# Redesigning a nanobody against the toxin RelE

The target is the addiction module toxin RelE from Thiotrichales.

Target sequence: MWQTVTETPTFSKIADKFLDEVTKEELIEYIANNPTAGDIIQGTGGCRKLRWKRAGTGKSSGIRTIYYFYNEQNPIYLLLAYPKSVIDNITDETKNILKQSVSKLKGGML

Starting nanobody, numbered sequentially along the chain: QVQLVESGGGLVQAGGSLRLSCAVSGRISIINTVGWFRQAPGKEREFVAGISWSDGSTYVADSAKGRFTISRDNAKNSVYLQMDSLKPEDTALYYCAASVLDYDYSTGEFELLIYWGQGTQVTVSS

The predicted pose of the binder on its target:
Amino acid sequence: MWQTVTETPTFSKIADKFLDEVTKEELIEYIANNPTAGDIIQGTGGCRKLRWKRAGTGKSSGIRTIYYFYNEQNPIYLLLAYPKSVIDNITDETKNILKQSVSKLKGGML
Amino acid sequence: QVQLVESGGGLVQAGGSLRLSCAVSGRISIINTVGWFRQAPGKEREFVAGISWSDGSTYVADSAKGRFTISRDNAKNSVYLQMDSLKPEDTALYYCAASVLDYDYSTGEFELLIYWGQGTQVTVSS
């Protein structure tokens, strides 16, 4: 079953800044095929963080993607992307904002 | 706004040591991470080391691990890069950078902002 992936404006803006088109497509395809691969972030209402190193690049700095997956009946929402070299850990304030965002998304889900 | 001023660069012999300083000012309370990057001629800018503002945890690139140490002084709002066992390959323009993940409640969107210093030159002679 093909899982729909939706980019938020925030994800698109940040990902386009740090990823070329090929790397972005590979990341999105990976998440679409592996929706539970990311670790659940406590305090976010179920957001996941995927640590993903692009194959064939050899770069030490990985890409972090924060996304929300509820079930197979709803889109996966890509919320944030950033390299580890720029952001180490998201703050508790950011986690609370993500939780509020997720609560609104869940209100519209099946 | 966040402002960053690097200092401490210079000419040093291989095997020597140098300490870079980064004075951070402005809207310091919104900073997520402060780090050091470097760019040698003809190469892309690369990450060297970073320190989390919230918990003080540090991380260092593989090329610098065991030789470079990042630290901070919260009272002076300063970040330091101690560089030991310097090699000619470490020759580069070193930049301090501060990252902010800001949330705009009116738009409902996050914004990733990166503030850069002007850089300080480190030259390691053989």

All structures and outcomes here are computed, not measured, and real binding may differ.

## Step 1

The nanobody's Tyr59 hydrogen-bonds to the target backbone at Lys84, and its Ser99 does so at Val86. What does Tyr59Val/Ser99Ala do?

Prediction: Binding is predicted to diminish greatly, so the starting design remains the parent sequence. The variant cannot be placed reliably. Both replacements remove a hydroxyl group, probably loosening the hold on this target loop.

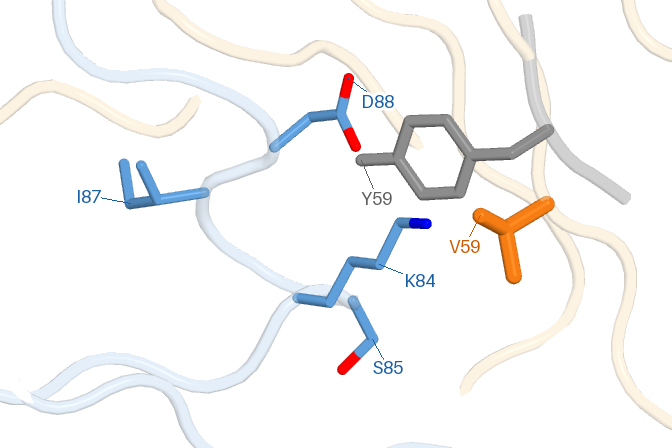
Tyr59Val near target Lys84 and Asp88, with the old side chain gray, the new one orange and target residues blue. Throughout, dashed lines are the polar contacts of just the one model drawn; the text counts only contacts that most of the models share.

## Step 2

Binder Tyr105 grazes target Ile97, while binder Leu112 rests against target Ile14, Phe18, Val86 and Ile87. How does Tyr105Asn/Leu112Ile compare?

Prediction: It is inferior by the score and is dropped. Its binding geometry is uncertain. Isoleucine branches nearer the backbone than leucine and may fit this hydrophobic patch less well.

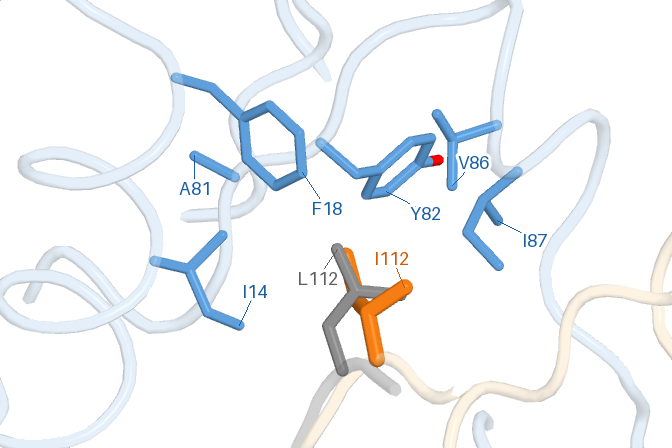
Leu112Ile among target Ile14, Phe18, Val86 and Ile87.

## Step 3

Binder Glu109 touches target Pro9 and hydrogen-bonds to Thr10; binder Phe110 meets target Leu80, Thr94, Ile97 and Leu98. What follows from Glu109Phe/Phe110Ile?

Prediction: A predicted gain makes this the parent sequence. Phe109 lies against target Thr8, Pro9, Leu79 and Leu105. Ile110 keeps most of the old packing and a backbone hydrogen bond to target Thr10, adding another to Ser101. Broader nonpolar contact plausibly outweighs the glutamate's lost bonds.

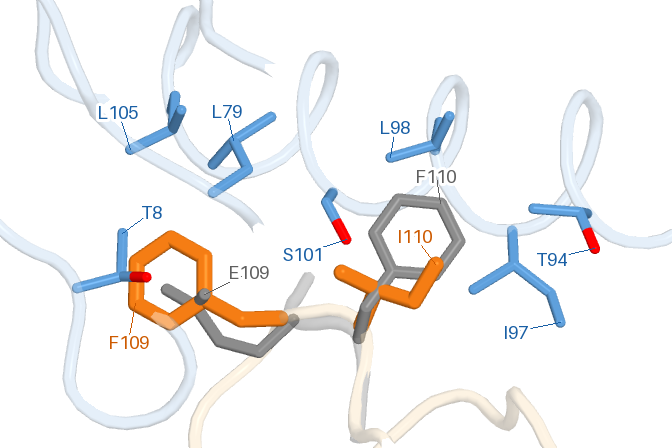
Glu109Phe/Phe110Ile with target Thr8, Leu79, Ile97, Ser101 and Leu105.

## Step 4

Binder Asn32 hydrogen-bonds to the target backbone at Asp88 and Asn89; binder Leu101 contacts target Leu80, Ile87 and Thr94. How does Asn32Tyr/Leu101Met fare?

Prediction: It is far inferior by the score and is discarded. No dependable complex emerges. Tyrosine may be too bulky where asparagine approached the backbone, though methionine could also contribute.

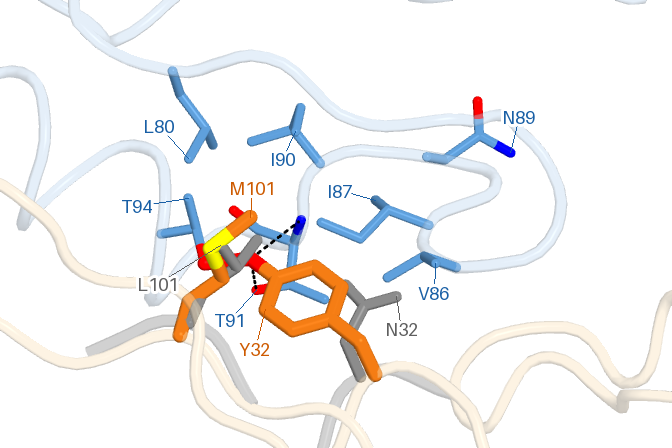
Asn32Tyr/Leu101Met near target Leu80, Ile87, Asn89 and Thr94.

## Step 5

Binder Asp102 only brushes target Ile97, whereas binder Ile110 sits against target Leu80, Ile97 and Leu98. What comes of Asp102Thr/Ile110Leu?

Prediction: The predicted loss is large, and the parent sequence stays. Thr102 remains peripheral, but Leu110 loses contact with target Leu80 and the backbone bond to Ser101. Side-chain shape at 110 therefore seems to matter, beyond hydrophobicity.

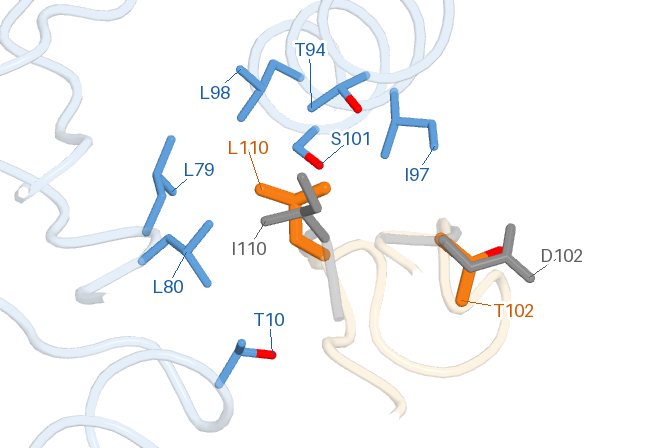
Asp102Thr/Ile110Leu with target Thr10, Leu80, Ile97 and Ser101.

## Step 6

Binder Tyr103 leans on target Ile97 and Gln100; binder Phe109 covers target Thr8, Pro9, Leu79 and Leu105. What about Tyr103Thr/Phe109Glu?

Prediction: The pair is predicted to diminish binding sharply and is dropped. The new contacts are uncertain, but removing both rings probably sacrifices nonpolar packing along the target helix.

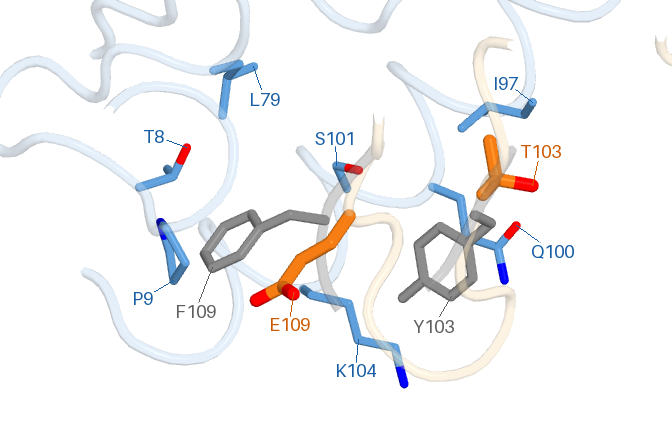
Tyr103Thr/Phe109Glu near target Thr8, Pro9, Ile97 and Gln100.

## Step 7

Binder Ser52 touches target Asp88 and hydrogen-bonds to Asn89; binder Leu112 contacts target Ile14, Val86 and Ile87. What does Ser52Tyr/Leu112Asp bring?

Prediction: A large predicted loss leaves the parent sequence in place. No convincing arrangement is found. Burying aspartate among hydrophobic residues is likely costly, and tyrosine may crowd the target loop.

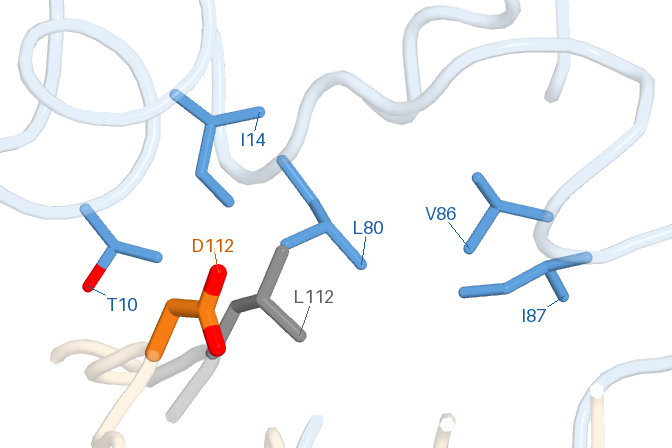
Leu112Asp beside target Ile14, Val86 and Ile87.

## Step 8

Binder Leu101 meets target Leu80, Ile87 and Thr94, while binder Phe109 meets target Thr8, Pro9, Leu79 and Leu105. How does Leu101Thr/Phe109Leu compare?

Prediction: It is superior by the score and becomes the parent sequence. Thr101 hydrogen-bonds to target Thr94, and Leu109 contacts target Thr8, Ser101, Lys104 and Leu105. Either replacement could improve the fit against the helix.

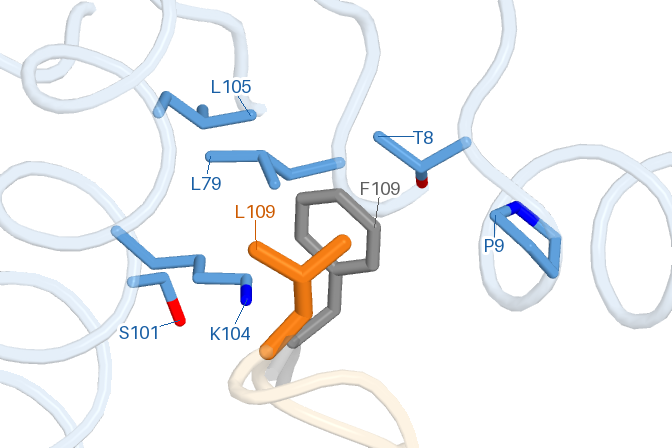
Phe109Leu with target Thr8, Ser101, Lys104 and Leu105.

## Step 9

Binder Ser29 scarcely reaches target Glu93, and binder Ser99 hydrogen-bonds to the backbone of target Val86. What happens with Ser29Asp/Ser99Gly?

Prediction: Far inferior by the score, the pair is set aside. Its placement is unresolved. Aspartate may repel target Glu93, while glycine removes the side chain touching Val86 and could loosen the binder's loop.

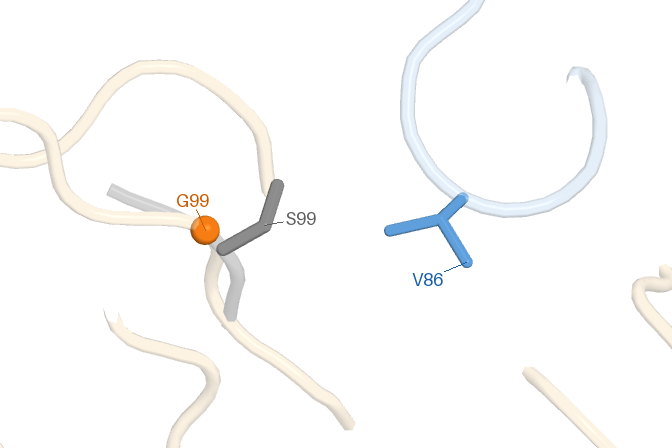
Ser99Gly beside target Val86.

## Step 10

Binder Leu112 nestles against target Ile14 and Val86; binder Ile114 skims target Phe18. What is the effect of Leu112Lys/Ile114Leu?

Prediction: Binding is predicted to diminish greatly, and neither replacement is kept. There is no trustworthy complex to inspect. As with aspartate, a charge at 112 probably suits its nonpolar surroundings poorly.

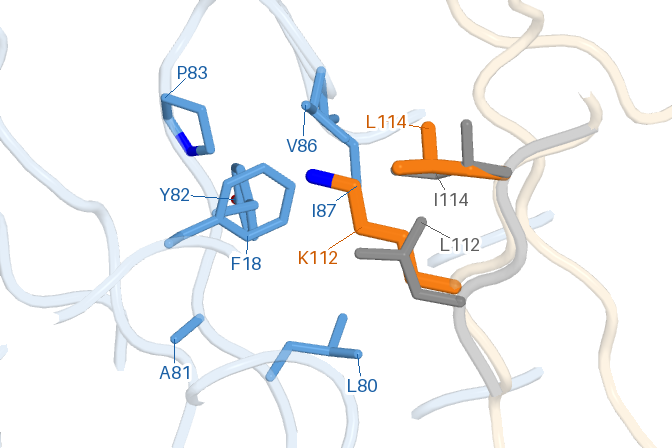
Leu112Lys/Ile114Leu near target Phe18, Val86 and Ile87.

## Step 11

Binder Ser29 lies just within reach of target Glu93, and binder Tyr103 rests on target Ile97 and Gln100. How does Ser29Tyr/Tyr103Asn fare?

Prediction: The parent sequence stays, as the predicted loss is large. The variant's orientation is unclear. Like threonine, asparagine at 103 may be too small and polar to replace the ring.

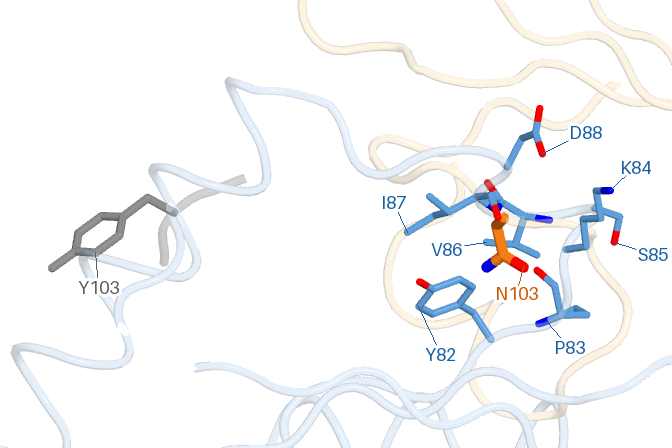
Tyr103Asn, shown with target residues Tyr82 through Asp88.

## Step 12

Binder Asn32 now touches target Ile87, while binder Ser99 contacts and hydrogen-bonds to target Val86. What does Asn32Phe/Ser99Trp do?

Prediction: It is inferior by the score and is not retained. Phe32 meets target Val86 and Ile90, and Trp99 reaches target Phe18, Pro83 and Val86. Binder Leu112 loses its contact with that valine, suggesting that the rings displace useful packing.

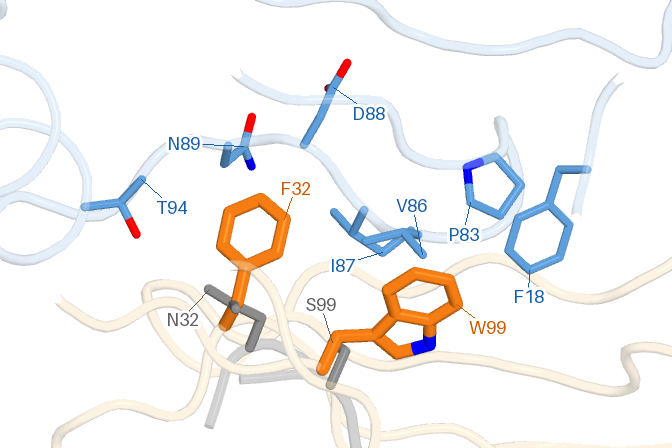
Asn32Phe/Ser99Trp with target Phe18, Pro83, Val86 and Ile87.

## Step 13

Binder Thr33 hydrogen-bonds to the backbone of target Val86, and binder Thr101 bonds to target Thr94. What follows from Thr33Val/Thr101Arg?

Prediction: A large predicted loss rules out the pair. No reliable contacts can be assigned. Valine lacks threonine's hydroxyl, and arginine may be too long for a site that accommodated leucine and threonine.

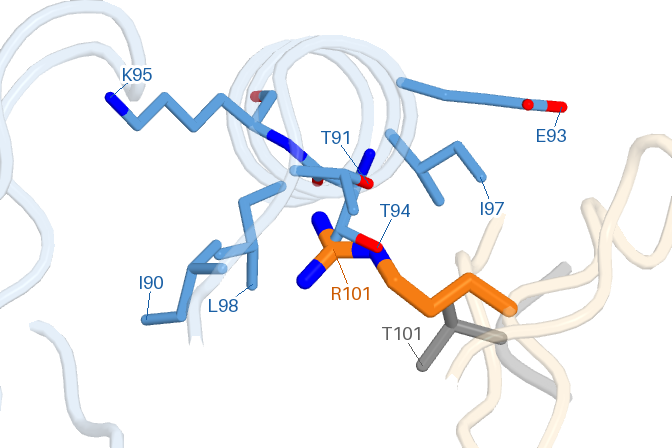
Thr101Arg near target Glu93, Thr94 and Ile97.

## Step 14

Binder Ser29 still grazes target Glu93, and binder Ser99 still bonds to target Val86. What about Ser29Asn/Ser99Tyr?

Prediction: The pair is predicted to boost binding and joins the parent sequence. Asn29 stays marginal, while Tyr99 touches target Val86 without the hydrogen bond. Binder Ser52 and Ser57 gain bonds to target Asp88, as binder Phe47 leaves target Ser85. The benefit may come from this reseating.

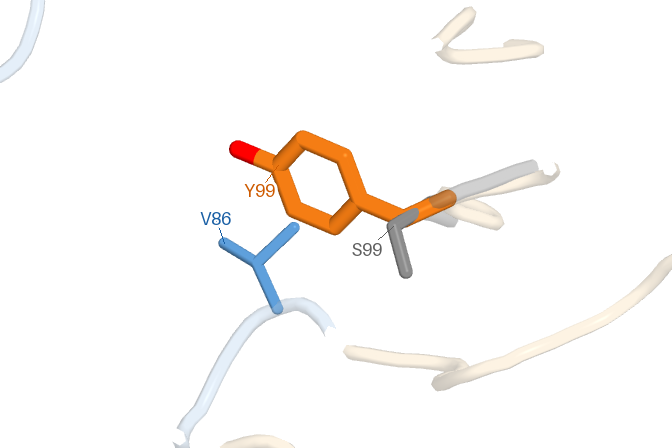
Ser99Tyr beside target Val86.

## Step 15

Binder Tyr99 lies against target Val86; binder Gly108 lightly touches target Gln100, Ser101 and Lys104. How does Tyr99Val/Gly108Asp compare?

Prediction: It brings a predicted loss and is dropped. Val99 contacts target Val86 and Ile87, and Asp108 meets target Lys104. Binder Thr33 loses its bond to target Ser85 and its packing against Val86, which may outweigh contacts gained elsewhere.

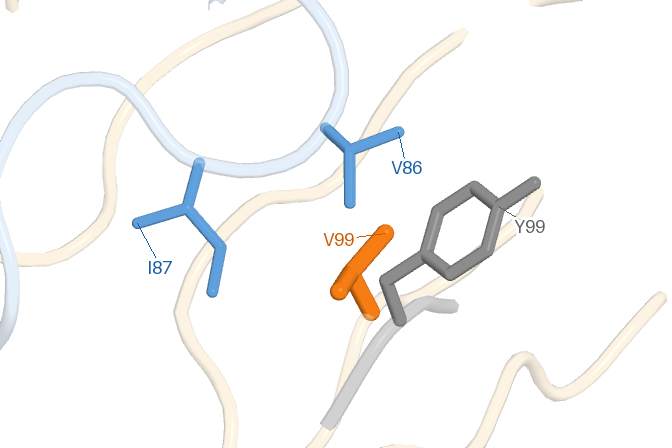
Tyr99Val with target Val86 and Ile87.

## Step 16

Binder Asn29 brushes target Glu93, and binder Tyr103 covers target Ile97 and Gln100. What comes of Asn29Lys/Tyr103Phe?

Prediction: The variant is about level by the score, so the parent sequence stands. Lys29 hardly engages the target, and Phe103 preserves tyrosine's contacts, suggesting that the hydroxyl is dispensable.

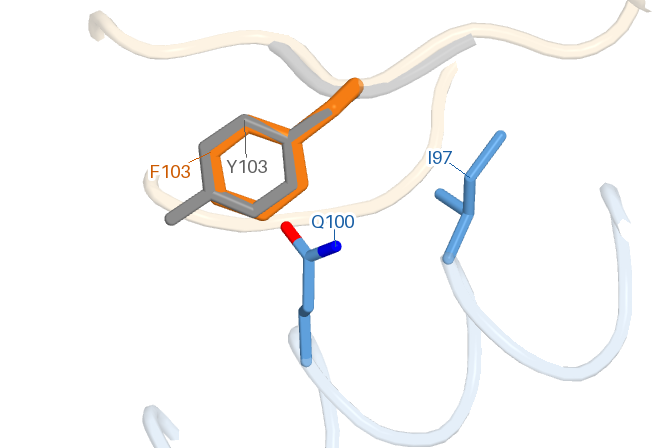
Tyr103Phe against target Ile97 and Gln100.

## What the predictions favor

The best design carries Ser29Asn/Ser99Tyr/Leu101Thr/Glu109Leu/Phe110Ile. It is far superior to the start by the score, with a confidently modelled interface.

Final sequence: QVQLVESGGGLVQAGGSLRLSCAVSGRINIINTVGWFRQAPGKEREFVAGISWSDGSTYVADSAKGRFTISRDNAKNSVYLQMDSLKPEDTALYYCAAYVTDYDYSTGLIELLIYWGQGTQVTVSS

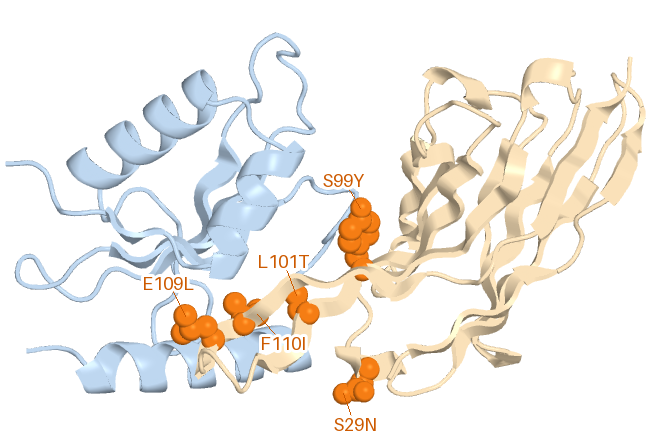
The final complex, with the target pale blue, the binder pale orange and side chains that differ from the start as orange spheres.

Because replacements came in pairs, individual preferences are inferences. Along the target helix spanning Glu93 to Leu105, the predictions favor a binder with hydrogen-bonding threonine at 101, an aromatic ring at 103, a hydrophobic residue at 109 and isoleucine at 110. Leucine at 112 bridges target Ile14 and Val86.

The target loop from Lys84 to Asn89 favors polar partners at binder positions 33, 52, 57 and 59, with binder Tyr99 against target Val86.

The predictions argue against charge at binder position 112, rings at 32, long flexible side chains at 101, small polar residues at 103, and treating leucine and isoleucine as interchangeable at 110 or 112.